Designing a minibinder against bacterial phosphoheptose isomerase

The binder covers a lysine-rich surface of bacterial phosphoheptose isomerase, where several helices and the adjoining loops surround a small nonpolar patch.

Target sequence: MENKIKKILLESAKLSATLANDPKVSRVIGKITQDIVKSLRNGGKVIVFGNGGSAADSQHFACELIGRFKRQRRSIPAIALTTNAATLTAIANDYNFNAIFSRQVCGLGKRGDVAIGISTSGNSQNVLEAIKKANKLKLVTVGITGKSGGKLKPLCKHALCVPSSDVPRIQELHAIAIHVIAELVEEFCQ

Starting binder sequence: SLENMTPEERRAYELLDIRYALEDYRDFMKEHGGETGEEALEFNREAIEINLLKIQKAIEDFLAI

Backbone model:
Amino acid sequence: MENKIKKILLESAKLSATLANDPKVSRVIGKITQDIVKSLRNGGKVIVFGNGGSAADSQHFACELIGRFKRQRRSIPAIALTTNAATLTAIANDYNFNAIFSRQVCGLGKRGDVAIGISTSGNSQNVLEAIKKANKLKLVTVGITGKSGGKLKPLCKHALCVPSSDVPRIQELHAIAIHVIAELVEEFCQ
Amino acid sequence: SLENMTPEERRAYELLDIRYALEDYRDFMKEHGGETGEEALEFNREAIEINLLKIQKAIEDFLAI
């Protein structure tokens, strides 16, 4: 048991070190940050969505921006599309589950907003449909995903790919990544 | 930081953007370019357009220096 616990914890640590040592990762995170800051300066907002653990990550990221991360500063406009159960269930019931995020992007997204789709596989259909809608509406599109990037990576202007196929490990690094982005955004915004 | 780059550092930075955009396009085509069927073709059209615009933008940014 103790050796298994240590192995699990070390696997997350190894992935974090892998990301830190990859200059392409630092560049992608920098570009995501820059496009969010640019959007905010132009009166835009961040829209973020995903399923299950990635829904929690979406709400967490929006919270860090609307509330604060480390700095006292003005609230940053952000919305997670995962929080309104009435909206989610109405869209799923009246249309289909694949439309639960894309229909919200259609109603809430404006040209120049940033849409962030979080999917560990990169193949979650409701995330893909929302990113496709965001592209058509001229939002800046960002994918946060796993090793292959799935279909999400080539559909996004920027994609961060954690180099793992293990969903829990990917989600741990997603949490780290959204904190890094939140810290940088609040430093360079306002 | 990007704002504090020398002109030489900026040129190297923009060249890497071109390289990464080309590598992303190569990887996309390797993974998805052989898929058939109407859904696959529609996905490929959308992804090709997005990725060619990324490559074009990266080249334009470099050439504007």

One edge of this target surface is a helix bearing Lys24, Arg27 and Lys31, and another carries Lys132. Between them, Pro154 and Leu155 form the nonpolar patch, flanked by Lys151, Lys153 and Lys157. The 65-residue binder lays two helices across the site. Every structure and binding effect described here comes from computation, with none measured by experiment. Each mutant carries two swaps in the binder and is compared with the working design, the best one so far.

1. D24Q with F28L makes the modelled interaction much weaker. Binder Asp24 forms salt bridges with target Lys24 and Lys153, whereas neutral glutamine only grazes Lys153 and Pro154. Leucine at 28 still rests on target Pro154, as phenylalanine does. Binder Glu23 picks up Lys24, but the lost charge at 24 remains the likelier cause.

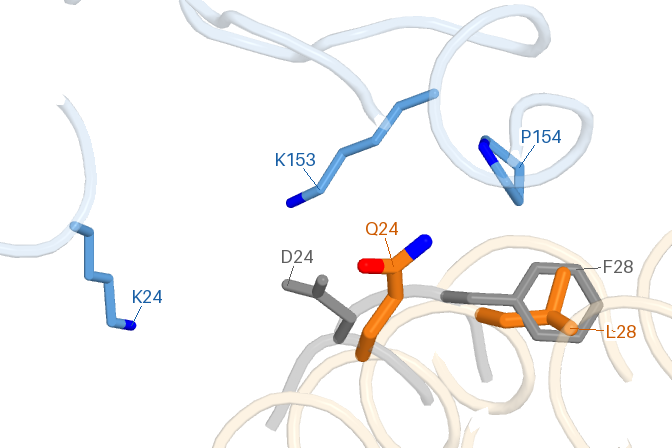
D24Q and F28L near target Lys24, Lys153 and Pro154, with old side chains in gray, new ones in orange and target residues in blue. In every panel, a dashed line is a polar contact in that particular model; the discussion ignores those that don't recur across predictions.

2. With D17Y and K54R, predicted affinity decreases sharply. Binder Asp17 pairs with target Arg27 and Lys31; tyrosine lies against Arg27 but makes neither salt bridge, and binder Tyr13 and Tyr20 also lose contacts with that arginine. Arginine at 54 keeps the lysine's hydrogen bond to the backbone of target Lys157 and adds one to Cys156, but stops packing on Lys157. Disruption around Arg27 is a plausible explanation, which a new salt bridge from binder Asp61 to Lys31 apparently cannot offset.

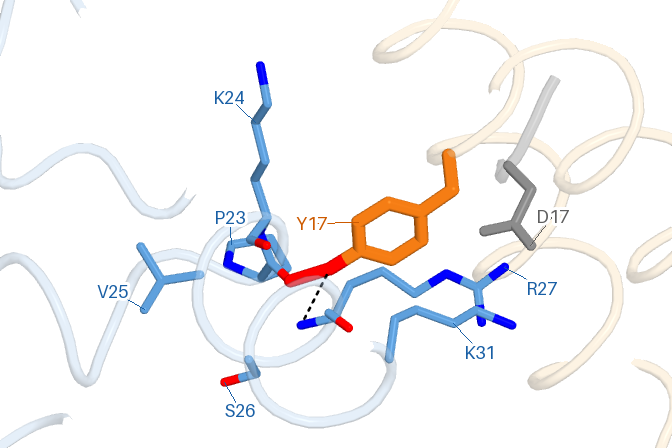
D17Y beside the target helix carrying Lys24, Arg27 and Lys31.

3. The mutant carrying F43V and K54Q is far less likely to bind, by the model. In the working design, Phe43 on the second helix covers target Lys151, Pro154 and Leu155, while Lys54 holds the backbone of target Lys157. Valine may be too short to span that patch, but the mutant cannot be placed reliably on the target, so its contacts offer no explanation.

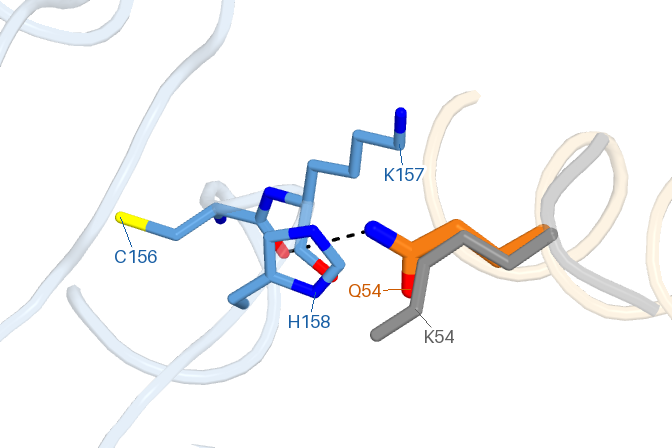
K54Q near target Cys156, Lys157 and His158.

4. Combining Y20G and F43Y is predicted to be harmful. Binder Tyr20 lies against target Lys24 and Arg27, and glycine leaves nothing there; binder Asp24 also loses its bridge to Lys24, which Glu23 takes up. Tyrosine at 43 keeps target Lys151 and Leu155, gives up Pro154 and hydrogen-bonds to the Lys151 backbone. Glycine looks the costlier swap, since it removes a broad contact and tends to destabilize helices.

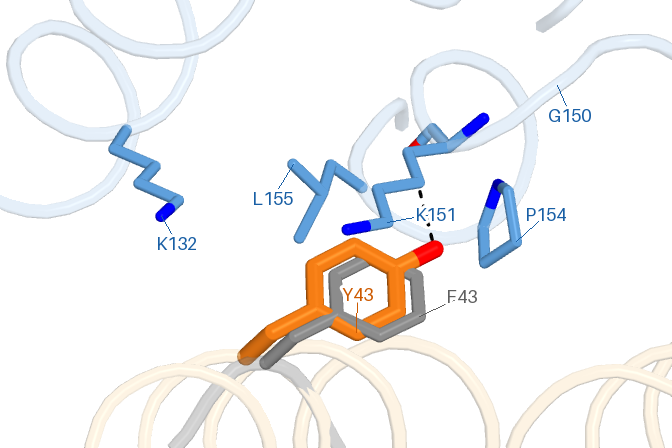
F43Y near target Lys151, Pro154 and Leu155.

5. L2R together with F43D weakens the modelled interaction. Binder Leu2, in the N-terminal loop, has no lasting contact, while arginine there brings positive charge close to target Lys31. Aspartate at 43 gains a salt bridge to target Lys132 but abandons the phenylalanine's packing on Lys151, Pro154 and Leu155. Repulsion and the uncovered patch could both contribute.

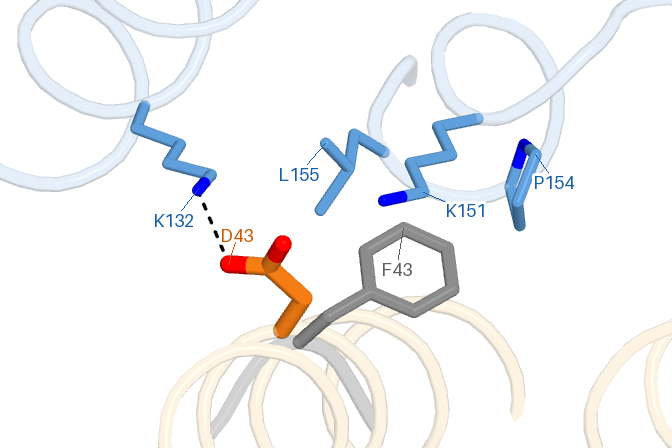
F43D near target Lys132, Lys151, Pro154 and Leu155.

6. F43Y and E46Q leave predicted affinity essentially unchanged. Binder Tyr43 again packs on target Lys151 and Leu155 and bonds to the Lys151 backbone. Glutamine at 46 keeps the glutamate's contact with target Lys132 and adds hydrogen bonds to its backbone and to Asn135. Unless these mask a cost, tyrosine is acceptable at 43, which points to glycine as the problem in mutant 4.

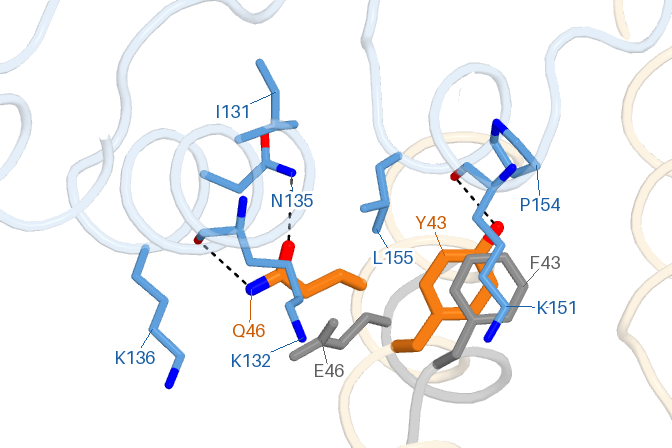
E46Q and F43Y near target Lys132, Asn135, Lys151 and Leu155.

7. The pair F28M and E46L is predicted to be harmless, with no real gain. Methionine takes over from phenylalanine on target Pro154, and leucine from glutamate against target Lys132. A lysine has a long hydrocarbon stem, which may be why a nonpolar neighbor serves here about as well as an acid.

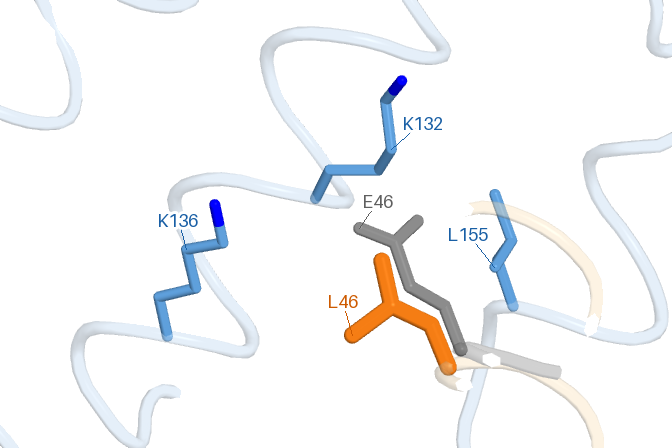
E46L near target Lys132, Lys136 and Leu155.

8. With D17N and I50H, the modelled interaction gets much weaker. Asparagine at 17 still reaches target Arg27 and Lys31, but through hydrogen bonds in place of salt bridges. Histidine at 50 keeps the isoleucine's contact with target Leu155, adds Cys156 and bonds to the backbone of both. The extra bonds may not repay a lost charge and a polar ring placed against a nonpolar surface.

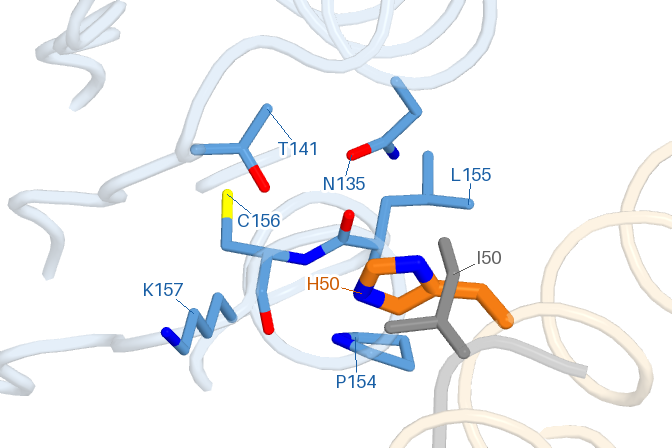
I50H near target Asn135, Leu155 and Cys156.

9. D17E plus F43M brings a large decrease in predicted affinity. Glutamate at 17 retains both salt bridges, to target Arg27 and Lys31, though it no longer packs on Arg27. Methionine at 43 keeps target Lys151 and Leu155 and loses Pro154, as the tyrosine in mutant 6 does without apparent harm. These modest changes do not explain the size of the drop, although side-chain length at 17 or a ring at 43 may matter.

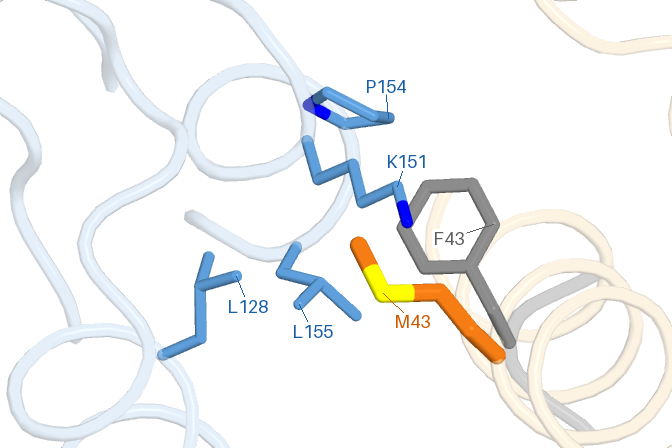
F43M near target Lys151, Pro154 and Leu155.

10. With H32F and K57E, the modelled interaction gets stronger. Binder His32 only brushes target Gly150 and Lys151, whereas phenylalanine settles against Lys151. Binder Lys57 has no stable partner, but glutamate there forms a salt bridge with target Lys157. Binder Ile50 also gains contact with target Asn135 and Cys156, while binder Lys54 stops packing on Lys157. Either swap could be responsible, and both are carried into the new working design.

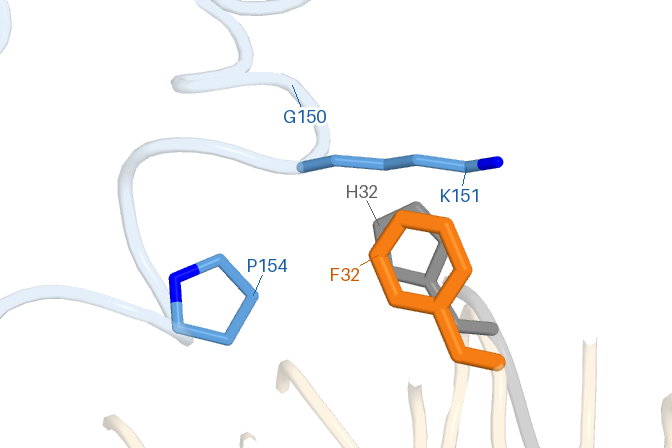
H32F near target Gly150, Lys151 and Pro154.

11. Y20H with E46V makes the binder less likely to bind, by the model. Histidine at 20 keeps target Lys24 but loses the tyrosine's contact with Arg27. Binder Glu46, which now both packs and pairs with target Lys132, gives way to a valine that touches Leu155 instead. Since glutamine and leucine were tolerated at 46, losing contact with Lys132 or Arg27 seems a likelier cause than losing the charge.

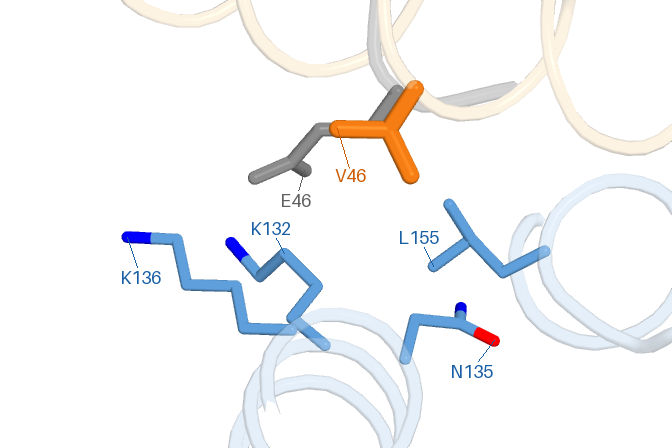
E46V near target Lys132, Asn135 and Leu155.

12. L16Q and N51Q increase predicted affinity. Binder Leu16 makes no persistent contact, while glutamine there lies against target Arg27, and neighboring Asp17 stops packing on that arginine. Glutamine at 51 preserves the asparagine's hydrogen bond to the backbone of target Pro154. The new Arg27 contact is the more visible gain, but the two effects cannot be separated. Both glutamines join the working design.

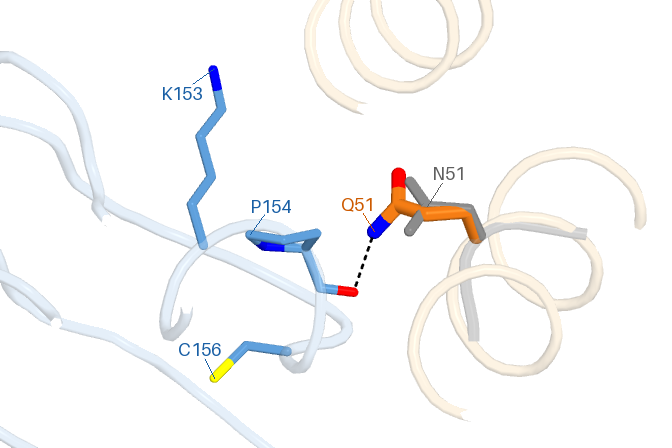
N51Q near target Lys153, Pro154 and Cys156.

13. F32H with E57K is predicted to be harmful. These swaps undo mutant 10: histidine only skims target Gly150 and Lys151, where phenylalanine packs, and lysine at 57 forfeits the salt bridge to target Lys157. The Phe32 and Glu57 pair thus appears to matter with the two glutamines present as well.

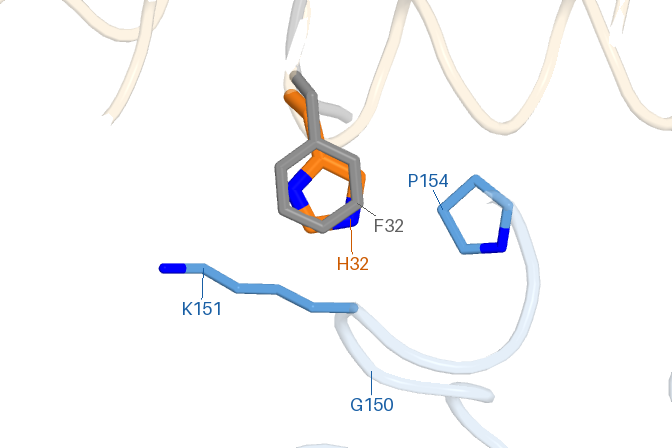
F32H near target Gly150, Lys151 and Pro154.

14. Under F28W and E31Y, predicted affinity decreases steeply. Tryptophan at 28 still sits on target Pro154, and position 31 stays marginal, trading a glancing contact with target Ser148 for one with Lys151. Binder Phe32, however, loses its packing on target Gly150 and Lys151. The bulkier rings, close by on the same helix, may crowd it out.

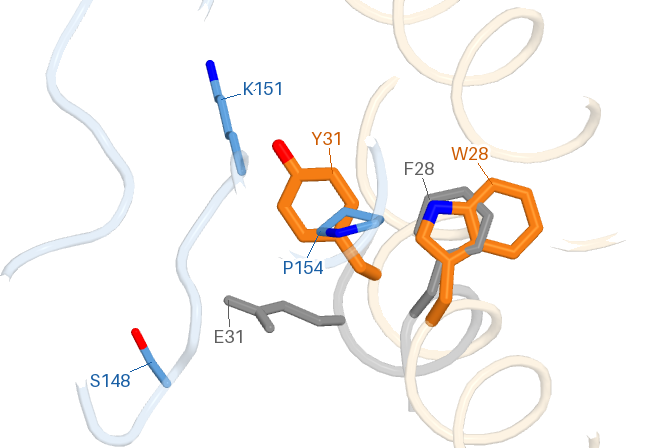
F28W and E31Y near target Ser148, Lys151 and Pro154.

15. E14R and I65L make no appreciable difference to the modelled interaction. Neither original binder residue holds the target, and leucine at the C-terminus stays free too. Arginine at 14 approaches target Lys31, but any repulsion seems small, perhaps because water screens charges at the rim.

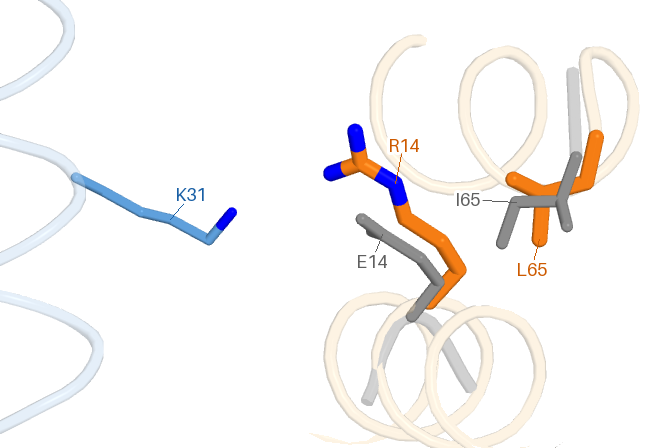
E14R and I65L, with target Lys31.

16. With Y13R and D61A, the binder is about as likely to bind, by the model. Arginine at 13 still packs on target Arg27 despite their like charges, though the tyrosine's backbone hydrogen bond is lost, as is binder Gln16's contact with Arg27. Alanine at 61 gives up only a faint contact with target Lys31. This edge of the interface appears forgiving.

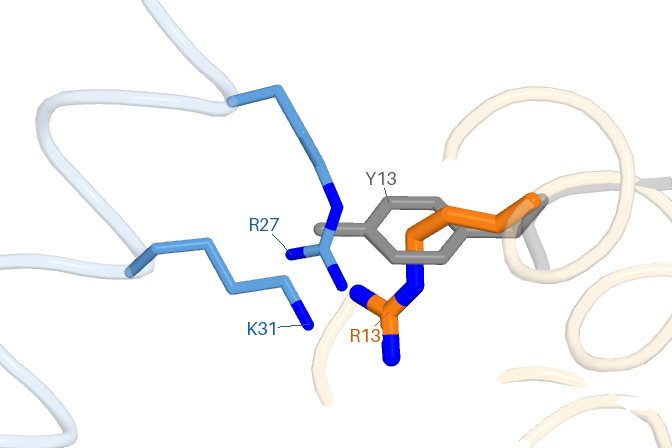
Y13R near target Arg27 and Lys31.

The best design overall is mutant 12, which carries L16Q, H32F, N51Q and K57E. Its predicted affinity is higher than that of the starting binder, and its interface is modelled with confidence.

Final binder sequence: SLENMTPEERRAYELQDIRYALEDYRDFMKEFGGETGEEALEFNREAIEIQLLKIQEAIEDFLAI

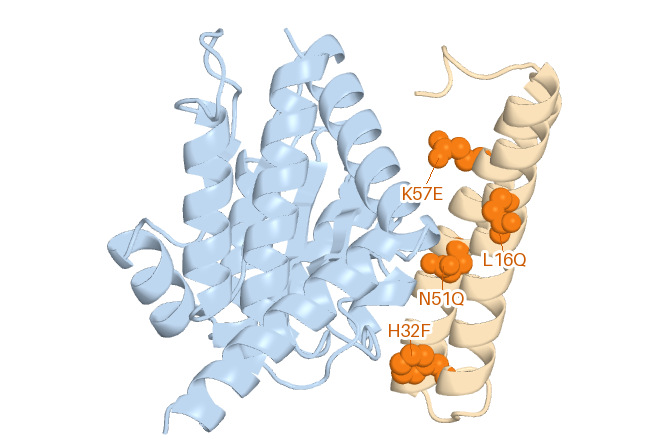
The final complex, with the target in pale blue, the binder in pale orange and side chains that differ from the start as orange spheres.

The predictions favor a binder that meets this target's positive charges with well-placed acids: Asp17 for target Arg27 and Lys31, Asp24 for Lys24 and Lys153, and Glu57 for Lys157. They also favor nonpolar cover in the middle, with binder Phe28 on target Pro154, Phe32 on Gly150 and Lys151, an aromatic ring at 43 on Lys151 and Leu155, and Ile50 on Leu155. Binder Tyr20 and Gln16 lie along target Arg27, Gln51 bonds to the Pro154 backbone, and position 46 accepts varied side chains that stay against Lys132.

The models argue against replacing Asp17 or Lys54, neutralizing Asp24, shrinking Tyr20, removing the ring at 43, putting histidine at 50, or adding bulk beside Phe32. Because the swaps come in pairs, each of these position-by-position preferences remains an inference.